The target was an ANTAR domain-containing protein from Streptomyces.

Target sequence: MHWSTEPARADDVITRVQSVIASKATLEIAKGMIAQYADTTITEAAQLLTAYARQRRLRLTDTVQALVTRGMNPAAVVEAKPRT

Starting nanobody, numbered sequentially along the chain: QVQLVESGGGLAQAGGSLRLSCAASGRTDDTKYTAWFRQPPGKEREFVAAGSKSGRKTYYADSVKGRFTISRDNAKNTVYLQMNSLKPEDTAVYYCAATKIYRVREEEDYDYWGQGTQVTVSS

A model of the two together, with the target as the first chain:
């Protein structure tokens, strides 16, 4: 019998939900890091993060992970110039 | 529009102190940083110091760290540059400037400028 079990599918759903929650939490931490570094609001910090990722053709989640888990310096986002 | 007016320049002896003031007026709500630049005789204008609106974030050129302090009094809408341990190489016209963005060291990023105040430090 080669039937996949319902536990494997349920486990996949749980994993996807946990990933979404973790990504949202990580984004809020990244916004906080930027807002503190730049001495600005959370709204402005979100705009700085989004502009940075867009200008560099990066996914926002990759930028957030670089900041929160990989030690990226917030100055790189806050003081960024447009890439040529 | 934002208007910036510097004051407090003058003549000082080496080792002395001066305090510059930058009074801001107009629509200052969009400015993020206020900075001091200086232009020594025969040289390009150079960054000196910058401070955020709250005063919590400050930046200094290496040549002035430990000697100059930027501060502000938000009730007076005024930014100060306390210059201690003055040297003859601090002789310059000092300019106050304000920017709407978070890059602070490049003069090209500043939107508003004062007329400048002369500081002369004799040996």
């Amino acid at each position: 019998m080669h039937w996949s079990t319902e536990p494997a599918r349920a486990d996949d759903v749980i994993t996807r939900v946990q990933s979404v929650i973790a990504s949202k939490a990580t984004l809020e931490i990244a916004k906080g890091m930027i807002a503190q570094y730049a001495d600005t609001t959370i709204t402005e910090a979100a705009q700085l993060l989004t502009a940075y990722a867009r200008q560099r053709r990066l996914r926002l989640t990759d930028t957030v992970q670089a900041l929160v888990t990989r030690g990226m310096n917030p100055a790189a986002v806050v003081e960024a110039k447009p890439r040529t | 529009q934002v208007q910036l007016v510097e004051s407090g320049g003058g003549l000082a002896q080496a080792g002395g102190s001066l305090r510059l003031s930058c009074a801001a007026s107009g629509r200052t709500d969009d400015t993020k940083y206020t900075a001091w630049f200086r232009q020594p005789p025969g040289k390009e204008r150079e960054f000196v110091a910058a401070g955020s609106k709250s005063g919590r974030k400050t930046y200094y050129a290496d040549s002035v760290k430990g000697r100059f302090t930027i501060s502000r009094d938000n009730a007076k809408n005024t930014v100060y540059l306390q210059m201690n341990s003055l040297k003859p190489e601090d002789t310059a016209v000092y300019y106050c400037a304000a920017t709407k963005i978070y890059r602070v060291r490049e003069e090209e990023d500043y939107d508003y400028w004062g007329q400048g105040t002369q500081v002369t430090v004799s040996s």

All structures and binding effects described here were model predictions, and experiments might show otherwise.

## Candidate 1

The starting nanobody, the first template, received Ser52 to Ala and Tyr102 to Asp. Ser52, in CDR2, had touched and hydrogen-bonded to target Asp39. Tyr102, in CDR3, had rested against target Ala38, Thr40, Leu48 and Val78, hydrogen-bonding to Thr40. The pair amounted to a large downgrade in predicted binding. No reliable complex emerged, perhaps because a hydrogen-bonding hydroxyl was lost and a charge met a largely nonpolar patch.

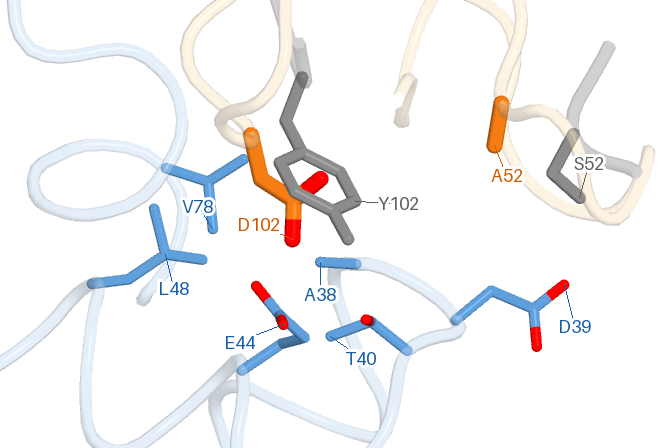
Tyr102 to Asp and Ser52 to Ala near target Asp39, Leu48 and Val78, with old side chains gray, new ones orange and target residues blue. These views use one predicted model apiece and draw its polar contacts as dashes; the text follows the consensus of the predictions, so the two can differ.

## Candidate 2

Tyr33 to Arg changed a CDR1 residue that had grazed target Ala38, while Tyr102 to Glu removed the ring from the nonpolar patch. The modelled hold on the target became far looser than the template's. The binder could not be placed with confidence, and glutamate probably suited that greasy surface no better than aspartate.

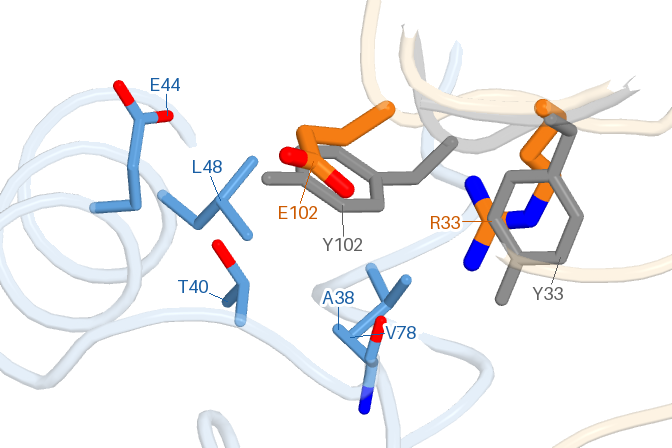
Tyr102 to Glu and Tyr33 to Arg, overlaid on the template's pose near target Ala38, Leu48 and Val78.

## Candidate 3

Ser52 to Gly removed a side chain bonded to target Asp39, and Tyr102 to Leu put an aliphatic group in place of the ring beside target Leu48. Binding was expected to be much weaker. No dependable pose resulted, suggesting that hydrophobicity alone was insufficient at 102, although the change at 52 could also have been responsible.

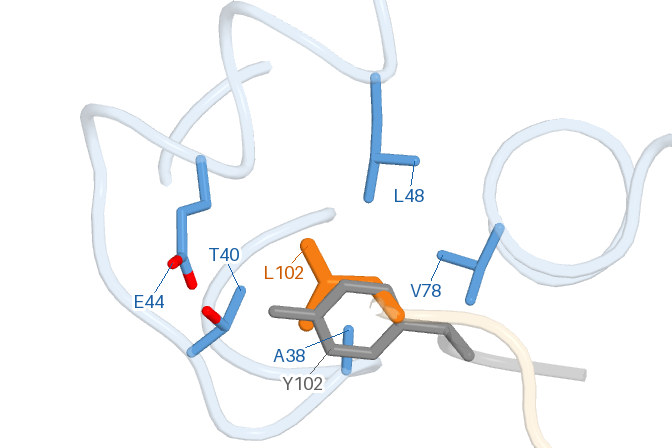
Tyr102 to Leu beside target Ala38, Leu48 and Val78.

## Candidate 4

Ser52 to Asn altered the same partner of target Asp39, and Tyr59 to Ala shortened a CDR2 residue that had only brushed target Tyr37 and Glu79. Predicted binding was greatly enhanced, and this candidate became the template. Asn52 kept a hydrogen bond to Asp39, while Ala59 made no lasting contact. Binder Lys57 gained a hydrogen bond to the Tyr37 backbone, and Tyr102 stopped packing against target Thr40. The amide or the reduced bulk may have let CDR2 settle better.

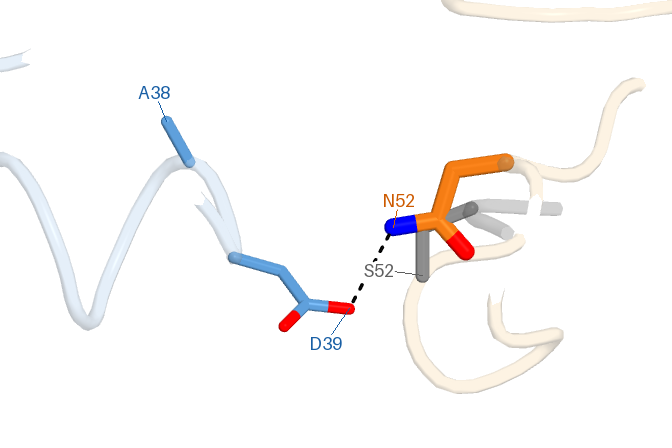
Ser52 to Asn beside target Ala38 and Asp39.

## Candidate 5

Asn52 to His and Arg56 to Tyr both concerned target Asp39, which had accepted a hydrogen bond from Asn52 and formed a close salt bridge with Arg56 of CDR2. This was a severe downgrade in computed binding. The complex became uncertain, plausibly because tyrosine could not supply a positive charge and two rings crowded the carboxylate.

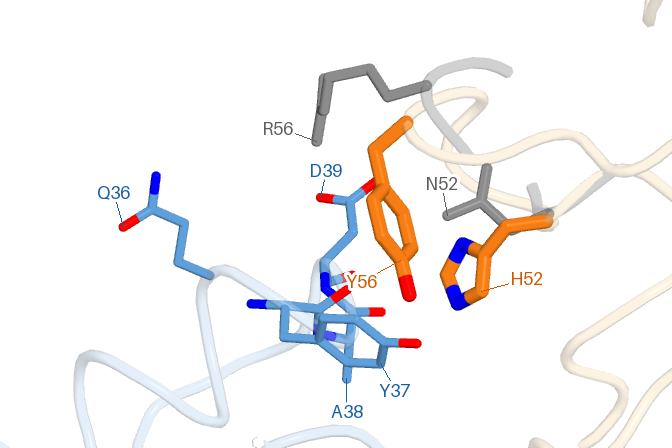
Arg56 to Tyr and Asn52 to His, superimposed on the template's pose near target Tyr37, Ala38 and Asp39.

## Candidate 6

Thr31 to Val changed a CDR1 residue with no persistent target contact, and Ser54 to Thr changed a CDR2 residue hydrogen-bonded to target Asp39. The predicted grip tightened, and both replacements were carried forward. Thr54 retained the bond and also packed against Asp39, whereas Val31 stayed out of contact. Threonine's extra methyl group may have improved the fit, though its effect was not isolated.

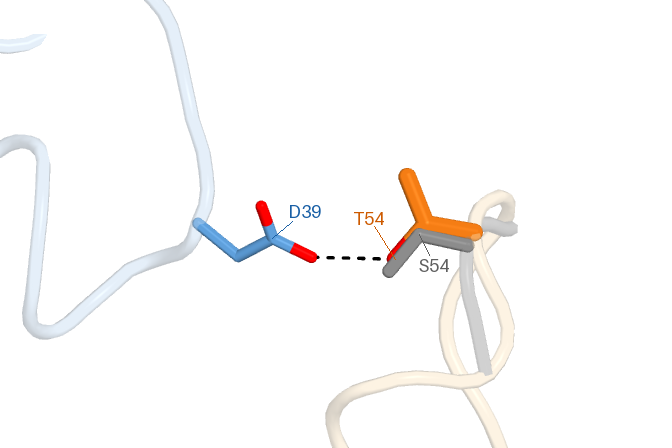
Ser54 to Thr next to target Asp39.

## Candidate 7

Tyr102 to Ile was combined with Arg103 to Trp in CDR3. The tyrosine had covered target Ala38, Leu48 and Val78, while the arginine had lain against target Glu79 and Lys81 and hydrogen-bonded to the Ala80 backbone. Much weaker binding was predicted. No credible pose remained, possibly because both CDR3 anchors had changed shape at once.

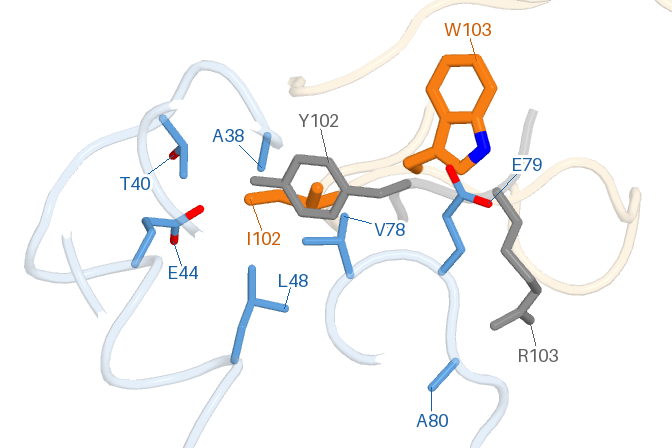
Tyr102 to Ile and Arg103 to Trp near target Leu48, Val78, Glu79 and Ala80.

## Candidate 8

Arg56 to Gly removed the salt-bridge partner of target Asp39, and Tyr102 to Val shrank the side chain on the nonpolar patch. Modelled binding was sharply reduced. The binder found no convincing position; glycine offered no charge, and valine was probably too short to span the patch.

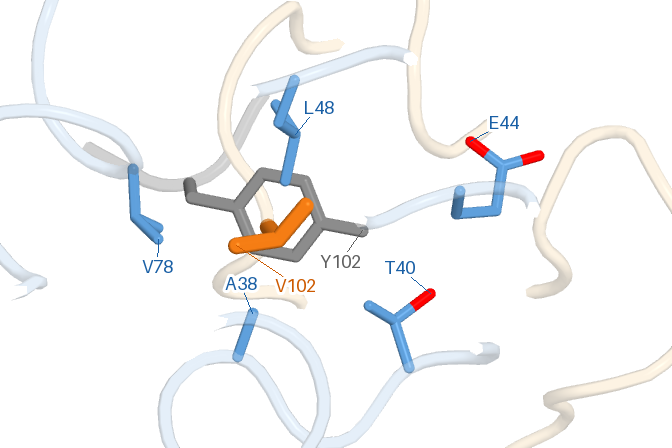
Tyr102 to Val near target Ala38, Leu48 and Val78.

## Candidate 9

Arg56 to Pro and Tyr102 to Arg revisited those contacts with target Asp39 and the patch around Leu48. The result was a major downgrade in expected binding. The pose was unresolved. Proline may have distorted CDR2 besides removing its salt bridge, and a flexible, charged arginine was probably a poor substitute for the ring.

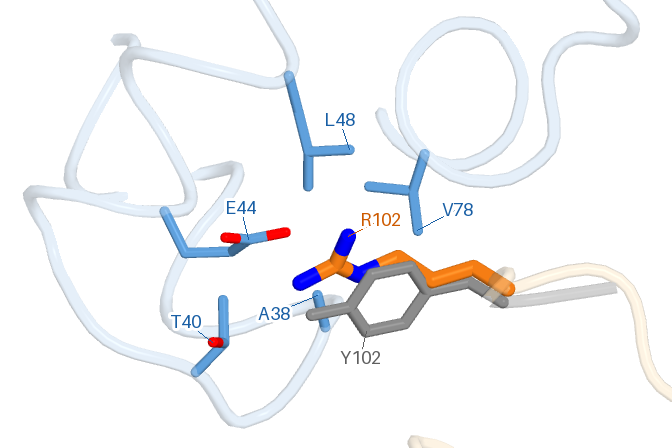
Tyr102 to Arg, laid over the template's pose near target Glu44, Leu48 and Val78.

## Candidate 10

Lys57 to Gly changed the CDR2 residue bonded to the backbone of target Tyr37, while Tyr102 to Glu again placed an acid at the nonpolar patch. The computed hold was far looser, with no trustworthy complex. Glutamate had now fared similarly with different companion replacements, which pointed toward position 102 without clearing Gly57.

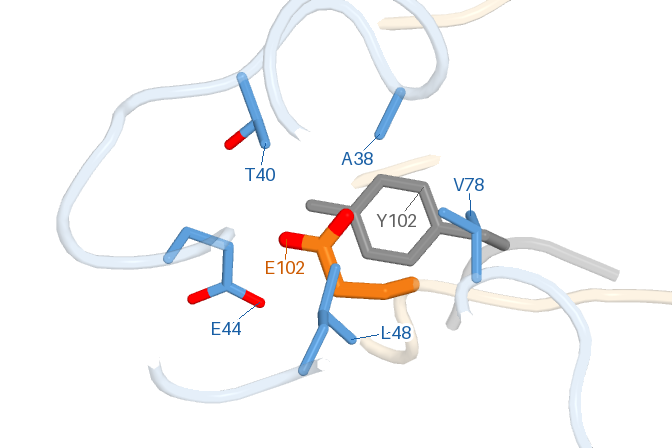
Tyr102 to Glu, overlaid on the template's pose near target Thr40, Glu44 and Leu48.

## Candidate 11

Thr54 to His and Arg56 to Lys replaced two residues that had packed against target Asp39, one with a hydrogen bond and the other with a salt bridge. Binding was predicted to weaken. His54 touched Asp39 and bonded to both its side chain and backbone, but Lys56 touched it without a salt bridge. Binder Lys32 gained a salt bridge to target Glu44, which Tyr102 also touched and hydrogen-bonded, while Arg103 lost its bond to the target's Ala80 backbone. The new contacts apparently did not compensate for those the arginines had made.

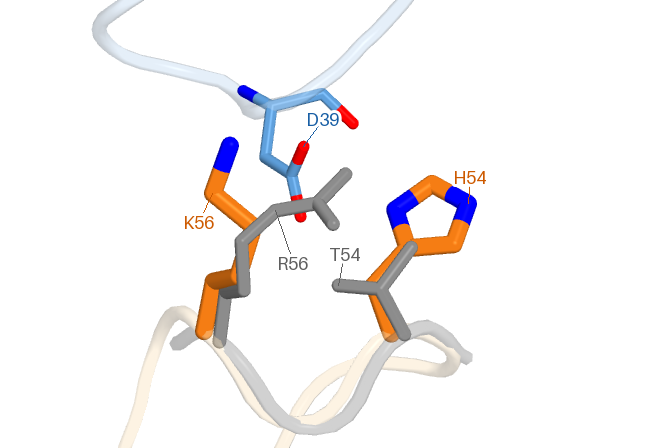
Thr54 to His and Arg56 to Lys beside target Asp39.

## Candidate 12

Asn52 to Ser and Ala59 to Tyr restored two starting residues. Asn52 had been bonded to target Asp39, and Ala59 had made no stable contact. Predicted binding was greatly reduced. Ser52 still bonded to Asp39 and also packed against it, while Tyr59 made no consistent contact, so the contacts did not explain the loss. The reversal supported Asn52 and Ala59 as a pair without separating their contributions.

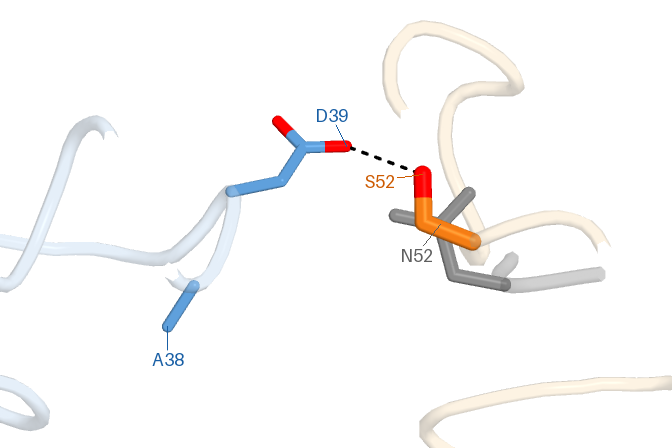
Asn52 to Ser beside target Ala38 and Asp39.

## Candidate 13

Thr54 to Pro removed a hydroxyl bonded to target Asp39, and Tyr102 to Gly removed the whole side chain covering target Ala38, Leu48 and Val78. The model treated this as a large downgrade to binding. It gave no firm placement, presumably because neither newcomer could reproduce the old side chain's interactions.

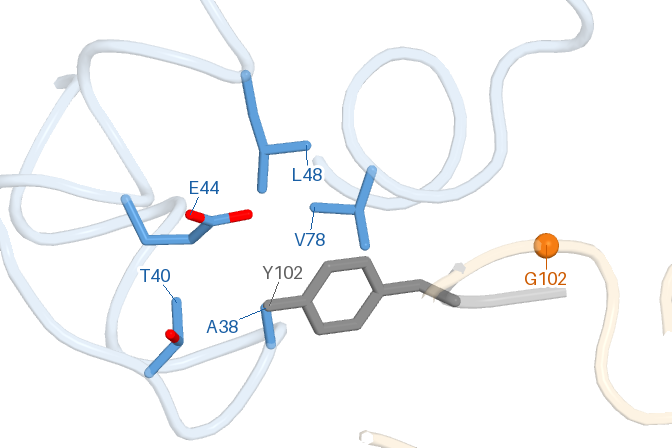
Tyr102 to Gly, superimposed on the template's pose near target Ala38, Leu48 and Val78.

## Candidate 14

Asn52 to Ile put a nonpolar group where an amide had bonded to target Asp39, and Tyr102 to Asn put an amide where the ring had met the nonpolar patch. The predicted hold loosened greatly. No reliable pose was found, consistent with a polarity mismatch at either site or both.

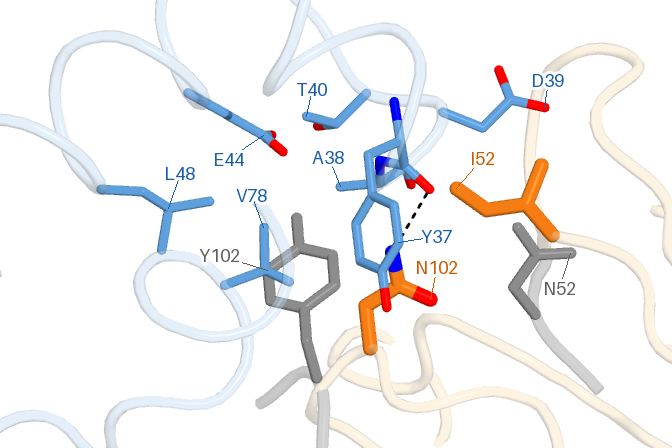
Tyr102 to Asn and Asn52 to Ile near target Ala38, Asp39, Leu48 and Val78.

## Candidate 15

Asp30 to Arg in CDR1 and Ile101 to Thr in CDR3 changed residues with no sustained target contact. Binding was expected to be tighter, and this candidate became the template. Neither new residue engaged the target steadily, but binder Tyr102 gained a hydrogen bond to target Glu44. The effect may have been indirect, through loop positioning or a more favorable charge near an acidic surface.

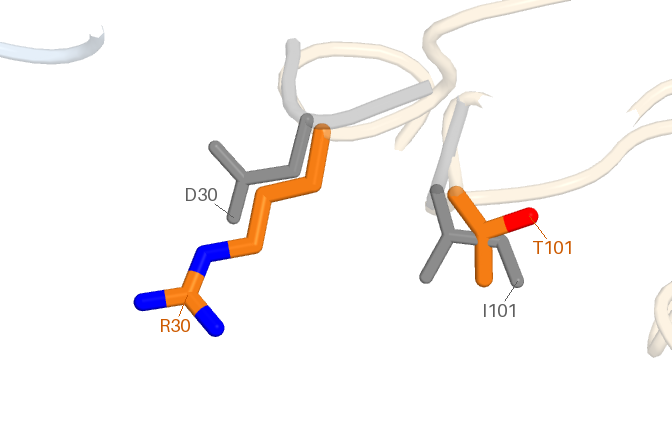
Asp30 to Arg and Ile101 to Thr, with no target residue close enough to be drawn.

## Candidate 16

Asn52 to His and Thr54 to Tyr placed rings at two positions that had hydrogen-bonded to target Asp39. Computed binding was strongly reduced. His52 packed against Asp39 and bonded to the target backbone at Ala38 and Asp39, but Tyr54 made no lasting contact, and binder Arg56 lost both its packing and its salt bridge. The added bulk probably disrupted the arrangement around the carboxylate.

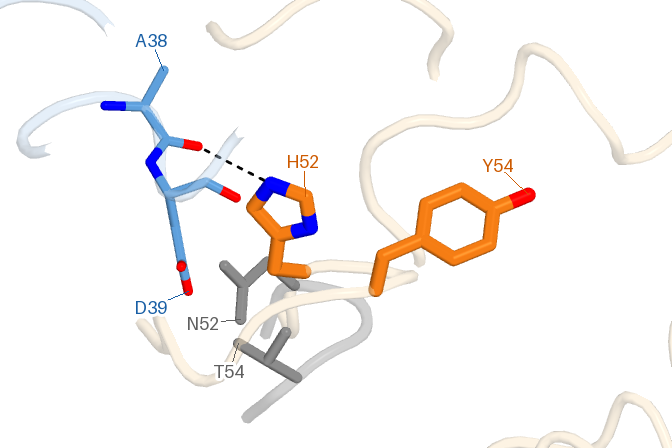
Asn52 to His and Thr54 to Tyr near target Ala38 and Asp39.

## What the predictions favored

Candidate 15 was the best design overall, with a confidently modelled interface and far better predicted binding than the start. It carried Arg30, Val31, Asn52, Thr54, Ala59 and Thr101.

Final sequence: QVQLVESGGGLAQAGGSLRLSCAASGRTDRVKYTAWFRQPPGKEREFVAAGNKTGRKTAYADSVKGRFTISRDNAKNTVYLQMNSLKPEDTAVYYCAATKTYRVREEEDYDYWGQGTQVTVSS

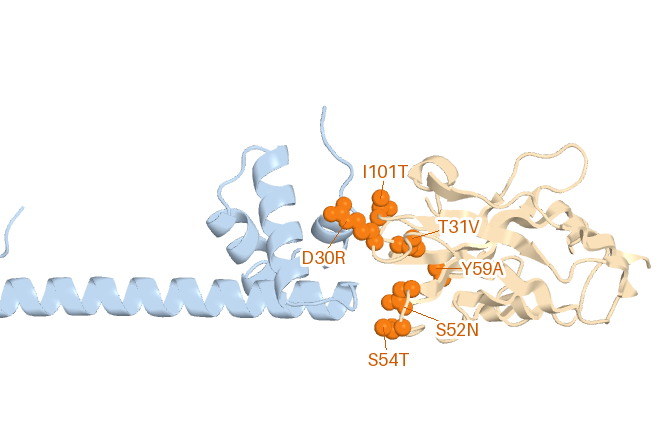
The final complex, with the target pale blue, the binder pale orange and side chains differing from the start as orange spheres.

The predictions favored surrounding the target's loop residue Asp39 with compact hydrogen-bond donors and a positive charge, supplied by binder Asn52, Thr54 and Arg56. Binder Lys57 added a bond to the backbone of target Tyr37, and a small alanine at 59 was favored together with Asn52.

In CDR3, they favored Tyr102, whose ring covered the target's helical residues Ala38, Leu48 and Val78 and whose hydroxyl could serve the polar rim, finally bonding to Glu44. Beside it, binder Arg103 lay along target Glu79 and Lys81 and bonded to the Ala80 backbone.

Every replacement came paired with another, so individual preferences remained inferences. Even so, the predictions argued against rings at binder positions 52 and 54, against giving up Arg56 even for lysine, and most consistently against exchanging Tyr102 for a charged, aliphatic or small residue.